The binder covered a mostly helical face of a phosphopantetheine-binding protein from Mycoplasmatota, where exposed leucine and valine side chains lay among aspartates and glutamates.

Target sequence: MEQEILKEIQAFTKEKVTISSNIRDLKIDSLDLVELVVKAEEKFNISISDEEITKLISVSDFIELVKQRSNK

The binder was a nanobody of 123 residues, with this starting sequence: QVQLVESGGGLVQAGGSLRLSCTASGRTSSIYFIAWFRQAPGKERDRVSAIIFFSGETWYHDSVKGRFTISRDNAKNTVYLQMNSLKPEDTAVYYCAALVPAAARVSGDPYYWGQGTQVTVSS

Predicted starting complex, target first:
Amino acid sequence: MEQEILKEIQAFTKEKVTISSNIRDLKIDSLDLVELVVKAEEKFNISISDEEITKLISVSDFIELVKQRSNK
Amino acid sequence: QVQLVESGGGLVQAGGSLRLSCTASGRTSSIYFIAWFRQAPGKERDRVSAIIFFSGETWYHDSVKGRFTISRDNAKNTVYLQMNSLKPEDTAVYYCAALVPAAARVSGDPYYWGQGTQVTVSS
């Protein structure tokens, strides 16, 4: 799961993606972030709220959110 | 299902203005954002501008910043692209597209697309 999520994020940027990366430092703006979330929702069959999308800052935040919703 | 209808394209001289409209119908509450894309002959389809529905945040490609303005009229389910100071390089078919999770489940492409409207800027 973690490697799959990193791969999905890496597709949105030429910058090196790490677990600790700040999403904005990867040149992933709010529009790209929404696209990424939608792709993750489909791939992992989960639902992420608009409020949760706006709170995402780091790659680790995103990974943890996906893990949490996938285990629900 | 979301349906999108573009209008407002046409022929305009360099330096002129056009306003494109994109009217959404169907399950419009599922839209995360609406974006305008454009495609010139022999080129890839490029994202021009977008407006995020749940935050109101707007986005612009660097090539159009300061010239194009995206806005939304929620009462009419319509997104506008005001295009000022048009250049011949802006000549393309302009598509509006709505990002909707349900679309990804059908095709892997999370967008519903309009039919496109031609914008031609003559020198």

The site ran from target Asp29 to Glu42 and from Ser47 to Thr54. Numbering is sequential along each chain and follows no antibody scheme. Every verdict on binding came from scoring the interface of a predicted structure, so neither was measured. Each mutant was compared with its parent, the best design at the time.

## Mutant 1: Ala50→Gln

Ala50, in the binder's CDR2, rested against target Leu31. Replacing it with glutamine was predicted to be harmful. The mutant could not be placed reliably on the target, perhaps because a longer, polar side chain fitted poorly beside the leucine.

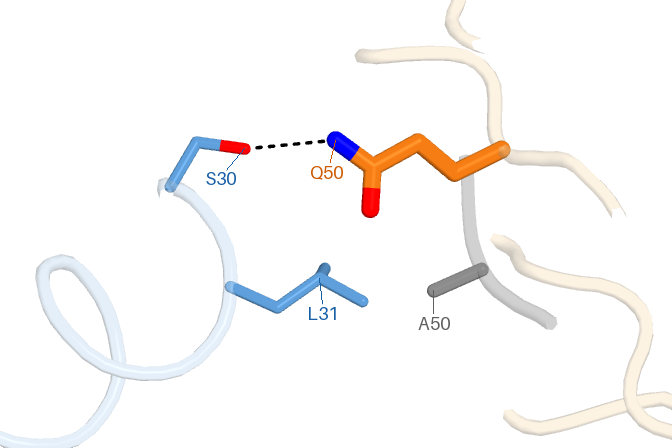
Ala50→Gln near target Ser30 and Leu31, with the old side chain in gray, the new one in orange and target residues in blue. These views use one predicted model apiece and draw its polar contacts as dashes; the description keeps to bonds found in a majority of the models.

## Mutant 2: Phe33→Leu

The binder's Phe33, in CDR1, lay across target Leu31 and Val34. With leucine there, predicted affinity was lower. No dependable binding pose emerged. Leucine kept the hydrophobic character, which suggested that the ring's size or flat shape mattered.

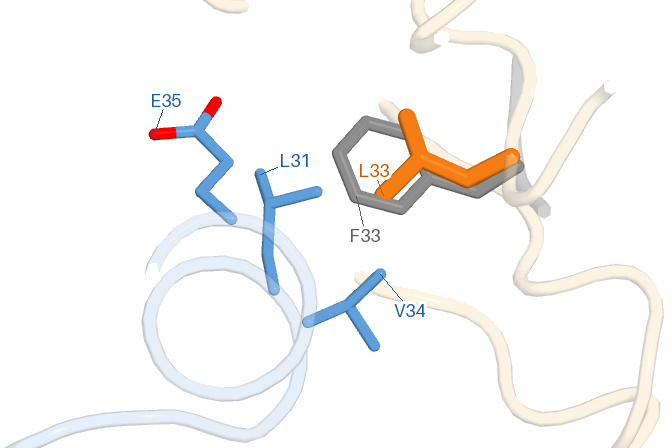
Phe33→Leu with target Leu31, Val34 and Glu35.

## Mutant 3: Phe33→Met

Methionine replaced the same binder ring over target Leu31 and Val34. This mutant was expected to be a weaker binder, and its placement was uncertain. A flexible chain probably made a poor substitute for a rigid aromatic face.

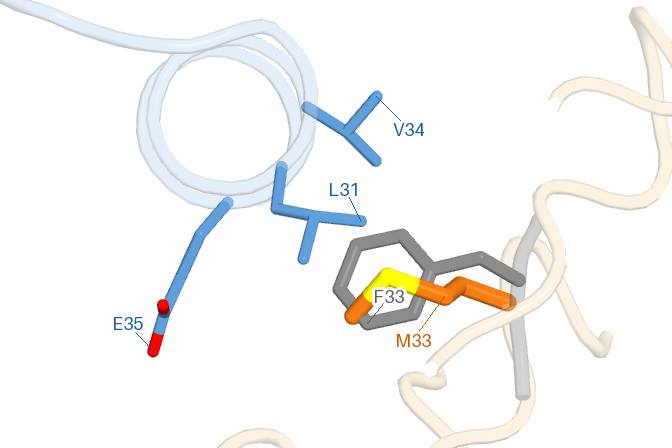
Phe33→Met beside target Leu31, Val34 and Glu35.

## Mutant 4: Trp59→Leu

Trp59 of CDR2 hydrogen-bonded to target Asp29 and touched Leu31. The change to leucine was predicted to be harmless, but offered no gain and was not kept. Leu59 packed against both target residues, and the binder's framework Arg47 gained a salt bridge to Asp29, which may have offset the lost hydrogen bond.

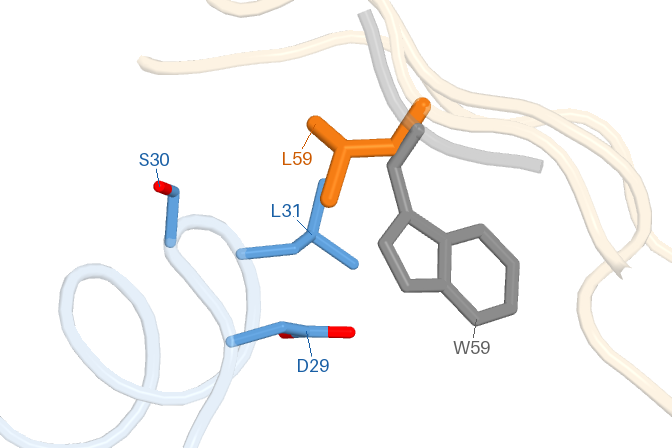
Trp59→Leu with target Asp29, Ser30 and Leu31.

## Mutant 5: Glu57→Ile

Glu57, also in CDR2, made a hydrogen bond to target Ser30. Isoleucine lowered the predicted affinity and left the binding geometry unresolved. Its hydrocarbon side chain could not accept that bond, a plausible cause of the loss.

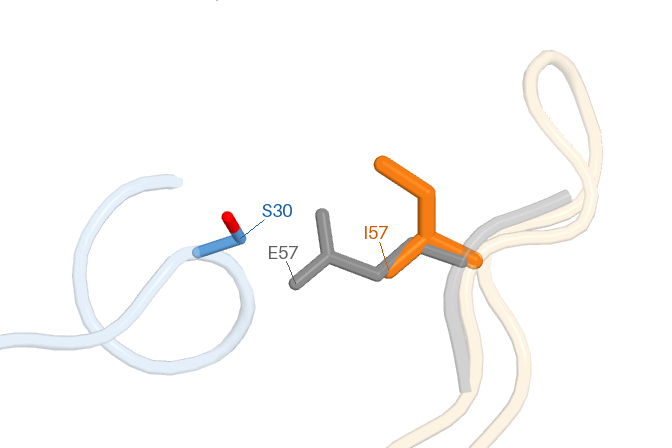
Glu57→Ile near target Ser30, with the mutant laid onto the parent's pose.

## Mutant 6: Glu57→Val

Valine took the place of binder Glu57, the partner of target Ser30. The substitution was predicted to be harmful, and no reliable complex was obtained. Since the smaller valine also fell short, lost polarity seemed a likelier explanation than bulk.

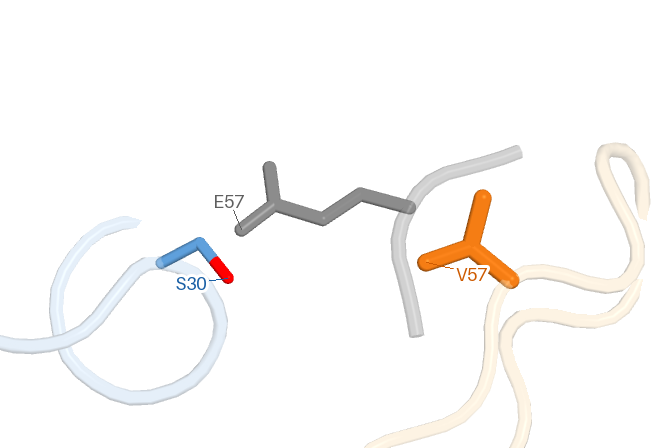
Glu57→Val beside target Ser30.

## Mutant 7: Phe33→Lys

Lysine was put at binder position 33, where phenylalanine covered target Leu31 and Val34. Predicted affinity was lower than the parent's. The new contacts could not be assigned, but a positive charge near the target's acids apparently did not make up for the ring.

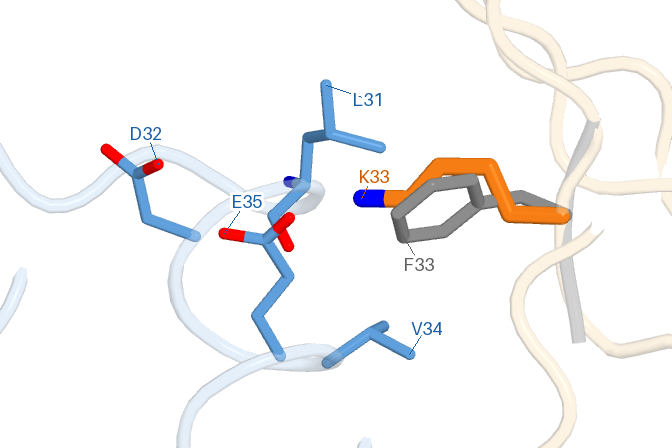
Phe33→Lys superimposed on the parent's pose, with target Leu31, Asp32, Val34 and Glu35.

## Mutant 8: Arg105→Val

In CDR3, Arg105 leaned on target Glu42 and formed a salt bridge with it. Valine left predicted affinity about the same, and the parent was retained. This salt bridge at the edge of the site may have contributed little, although the mutant's pose was too uncertain to confirm that.

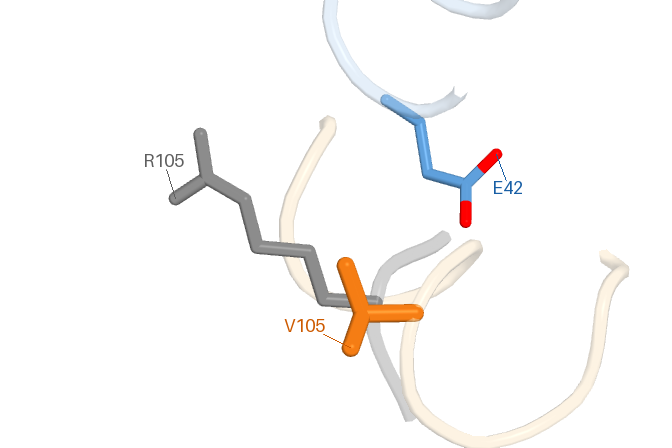
Arg105→Val next to target Glu42.

## Mutant 9: Leu99→Tyr

Leu99 of CDR3 sat against target Val34, Glu35 and Val38. Tyrosine was predicted to be harmless, though it was not carried forward. It touched the same residues, while binder Ala102 gained contact with target Glu42 and binder Pro101 left target Val38. The loop seemed to accommodate the ring by trading contacts.

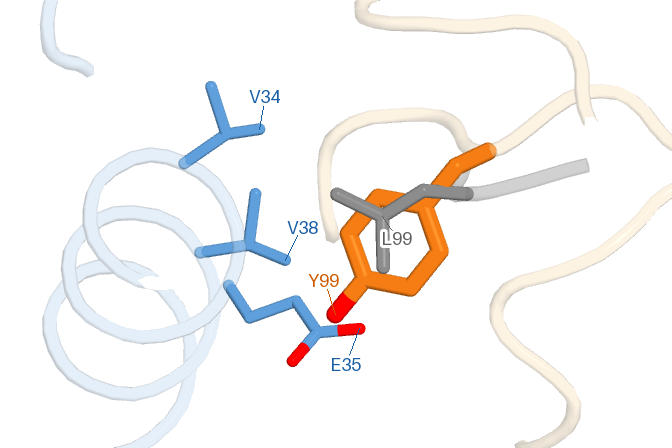
Leu99→Tyr with target Val34, Glu35 and Val38.

## Mutant 10: Phe33→Ser

Binder Phe33, on target Leu31 and Val34, was changed to serine. A weaker binder was expected from this substitution, and the prediction settled on no clear pose. Small, polar serine presumably left much of the hydrophobic patch uncovered.

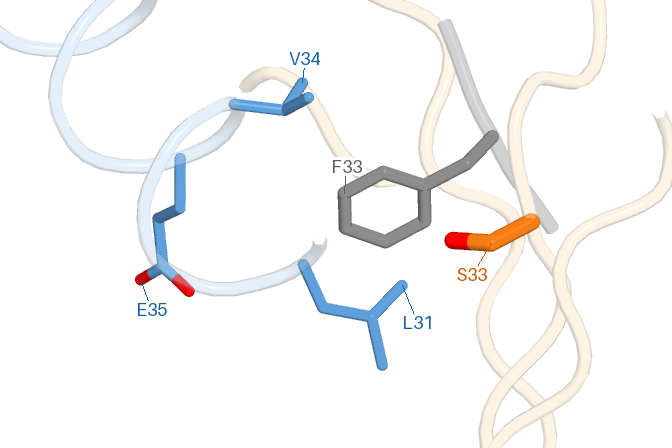
Phe33→Ser near target Leu31, Val34 and Glu35.

## Mutant 11: Ala50→Ser

Serine added a hydroxyl to binder Ala50, whose methyl group met target Leu31. Predicted affinity came out lower. There was no trustworthy pose to inspect, but the result suggested that even a small addition was unwelcome at this nonpolar contact.

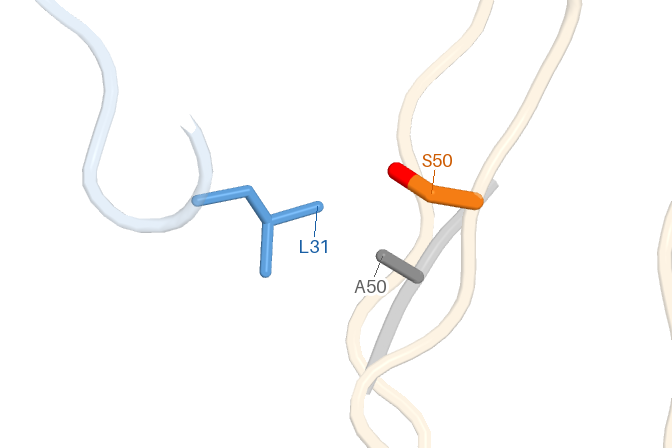
Ala50→Ser beside target Leu31.

## Mutant 12: Ala50→Leu

Leucine replaced binder Ala50 opposite target Leu31. The change was predicted to be harmful, and the mutant's position on the target was unclear. With glutamine, serine and leucine all behind alanine, limited room was a better common explanation than polarity.

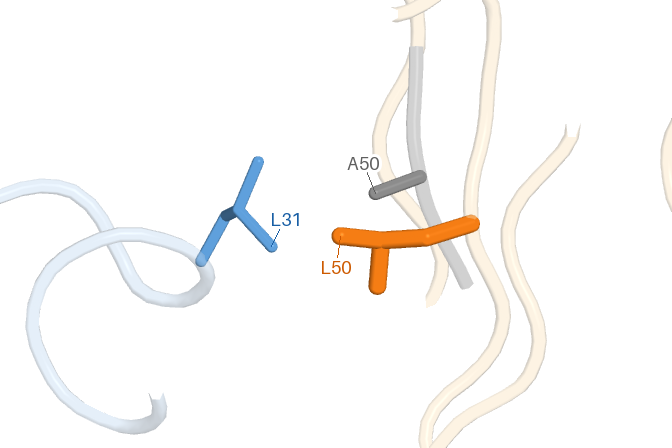
Ala50→Leu with target Leu31.

## Mutant 13: Pro110→Phe

Pro110, in CDR3, only grazed target Val38. With phenylalanine in its place, predicted affinity was far higher, and this mutant became the parent.

The new ring lay against target Glu35, Val38 and Lys39. Elsewhere, binder Tyr32 gained a hydrogen bond to the backbone of target Ile48 and a contact with Asp50. The backbone of binder Ala102 bonded to target Glu41, while binder Pro101 lost its contact with Val38. The ring probably covered helix surface that proline could not reach, including the nonpolar stems of the glutamate and lysine. Removing proline may also have let the loop settle differently.

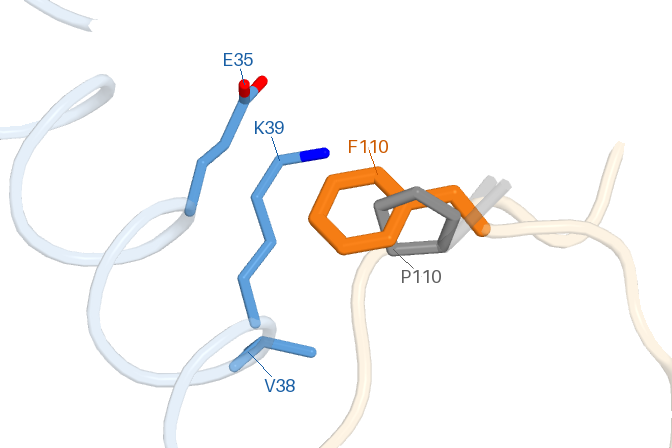
Pro110→Phe with target Glu35, Val38 and Lys39.

## Mutant 14: Phe33→Ser

In the parent carrying Phe110, binder Phe33 touched target Leu31, Val34 and Glu35. Serine in this background was predicted to be very harmful, and gave no convincing pose. The added CDR3 packing apparently could not stand in for the CDR1 ring.

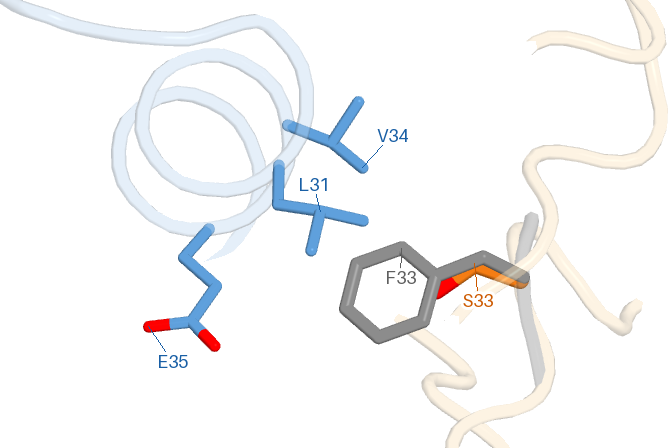
Phe33→Ser overlaid on the parent's pose, with target Leu31, Val34 and Glu35.

## Mutant 15: Leu99→Asp

Aspartate replaced binder Leu99, which contacted target Val34, Glu35 and Val38. The mutant was expected to be a far weaker binder and could not be positioned with confidence. Unlike tyrosine, aspartate would have removed hydrophobic cover from the valines and brought a negative charge close to Glu35.

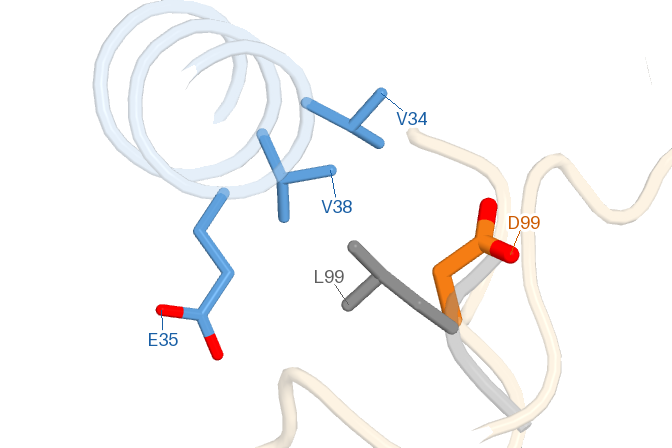
Leu99→Asp beside target Val34, Glu35 and Val38.

## Mutant 16: Tyr32→Val

Tyr32 of CDR1 touched target Val34, Val38, Asp50 and Ile53, and hydrogen-bonded to the Ile48 backbone. Predicted affinity was lower with valine, which reached only Val38.

Other contacts shifted too. Binder Arg47 exchanged its salt bridge to target Glu35 for bridges to Asp29 and Asp32, and binder Pro101 regained Val38. Binder Phe33 and Ile52 lost target Glu35 and Ser30, respectively. Valine's short reach and lack of a hydrogen-bond donor were the likely causes of the decline.

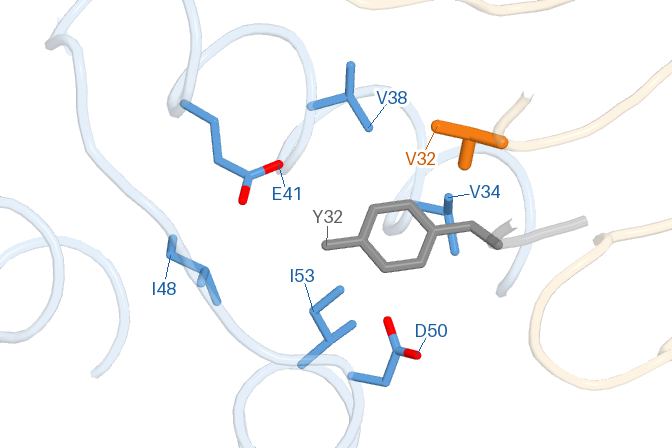
Tyr32→Val with target Val34, Val38, Glu41, Ile48, Asp50 and Ile53.

## Mutant 17: Tyr111→Ile

Tyr111, in CDR3, formed a hydrogen bond with target Glu35. Substituting isoleucine was predicted to be strongly harmful, and the complex was poorly defined. Loss of the hydroxyl was a likely factor, though the ring may also have supported the loop.

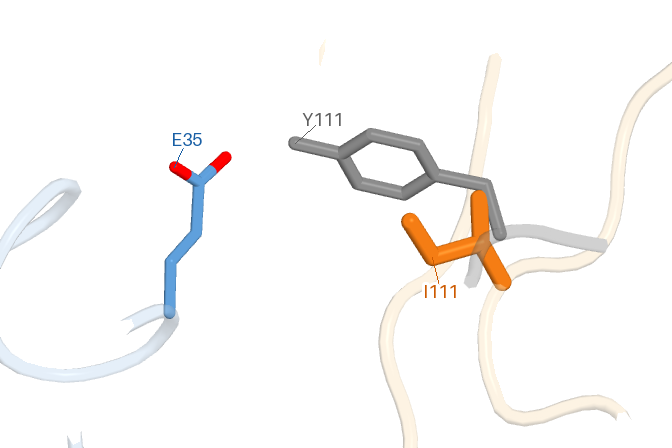
Tyr111→Ile near target Glu35.

## Mutant 18: Phe54→Leu

Phe54 of CDR2 nestled among target Val34, Asp50, Ile53 and Thr54. Leucine made the predicted affinity much lower. No reliable pose showed what replaced those contacts, but the smaller side chain may have been unable to span the two helical segments.

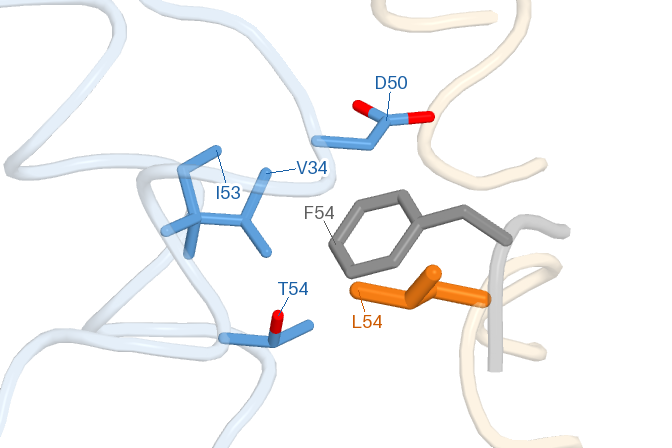
Phe54→Leu with target Val34, Asp50, Ile53 and Thr54.

## Mutant 19: Tyr32→Arg

Arginine replaced binder Tyr32, which lay against target Val34, Val38, Asp50 and Ile53 and bonded to the Ile48 backbone. The substitution was predicted to be very helpful and was kept.

Arg32 no longer touched Val38, but preserved the backbone bond and the packing with Val34 and Ile53, and added salt bridges to target Glu41 and Asp50. Binder Arg47 also regained its bridge to target Asp32. Arginine probably supplied the reach and hydrogen bonding that valine lacked, along with a charge suited to the neighbouring acids.

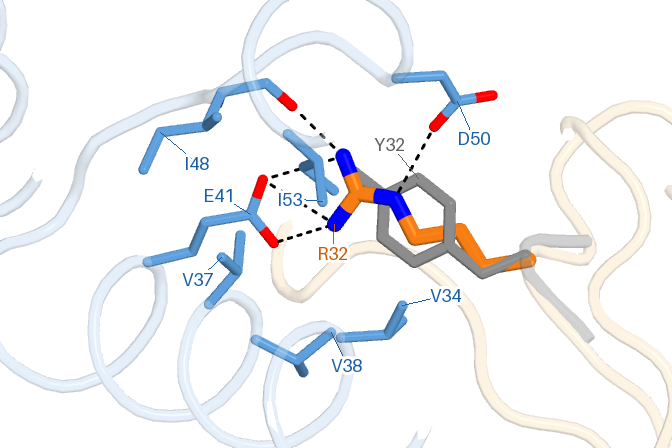
Tyr32→Arg with target Val34, Val37, Val38, Glu41, Ile48, Asp50 and Ile53.

## What the predictions favored

The best design was Pro110→Phe + Tyr32→Arg, expected to be a far stronger binder than the starting nanobody, with a confidently modelled interface.

Final sequence: QVQLVESGGGLVQAGGSLRLSCTASGRTSSIRFIAWFRQAPGKERDRVSAIIFFSGETWYHDSVKGRFTISRDNAKNTVYLQMNSLKPEDTAVYYCAALVPAAARVSGDFYYWGQGTQVTVSS

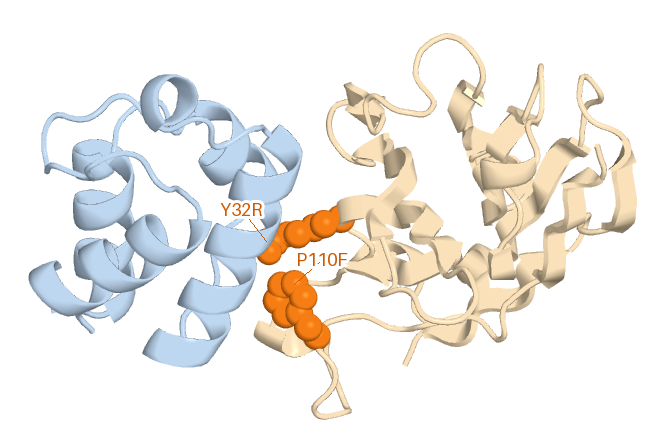
The final complex, with the target in pale blue, the binder in pale orange and the side chains of binder Arg32 and Phe110 as orange spheres.

The predictions favored broad nonpolar cover over target Leu31, Val34 and Val38, supplied by phenylalanines at binder positions 33, 54 and 110 and by leucine at 99. Tyrosine served about as well at 99 in the starting background. Binder position 50 did best with alanine, the smallest residue tried.

Around that core, they favored polar groups matched to specific partners: binder Arg32 to target Glu41, Asp50 and the Ile48 backbone, binder Tyr111 to target Glu35, and binder Glu57 to target Ser30. Binder Arg47 and Ile52 also made contacts but were never varied. Binder Trp59 and Arg105 each tolerated the one replacement tried.

The changes to avoid in the binder, by these predictions, were removing the ring at 33, 54 or 111, enlarging Ala50, putting an acid at 99, making 57 hydrophobic and shortening 32. Hydrophobicity alone was not enough on this surface, where shape, reach and charge all appeared to count.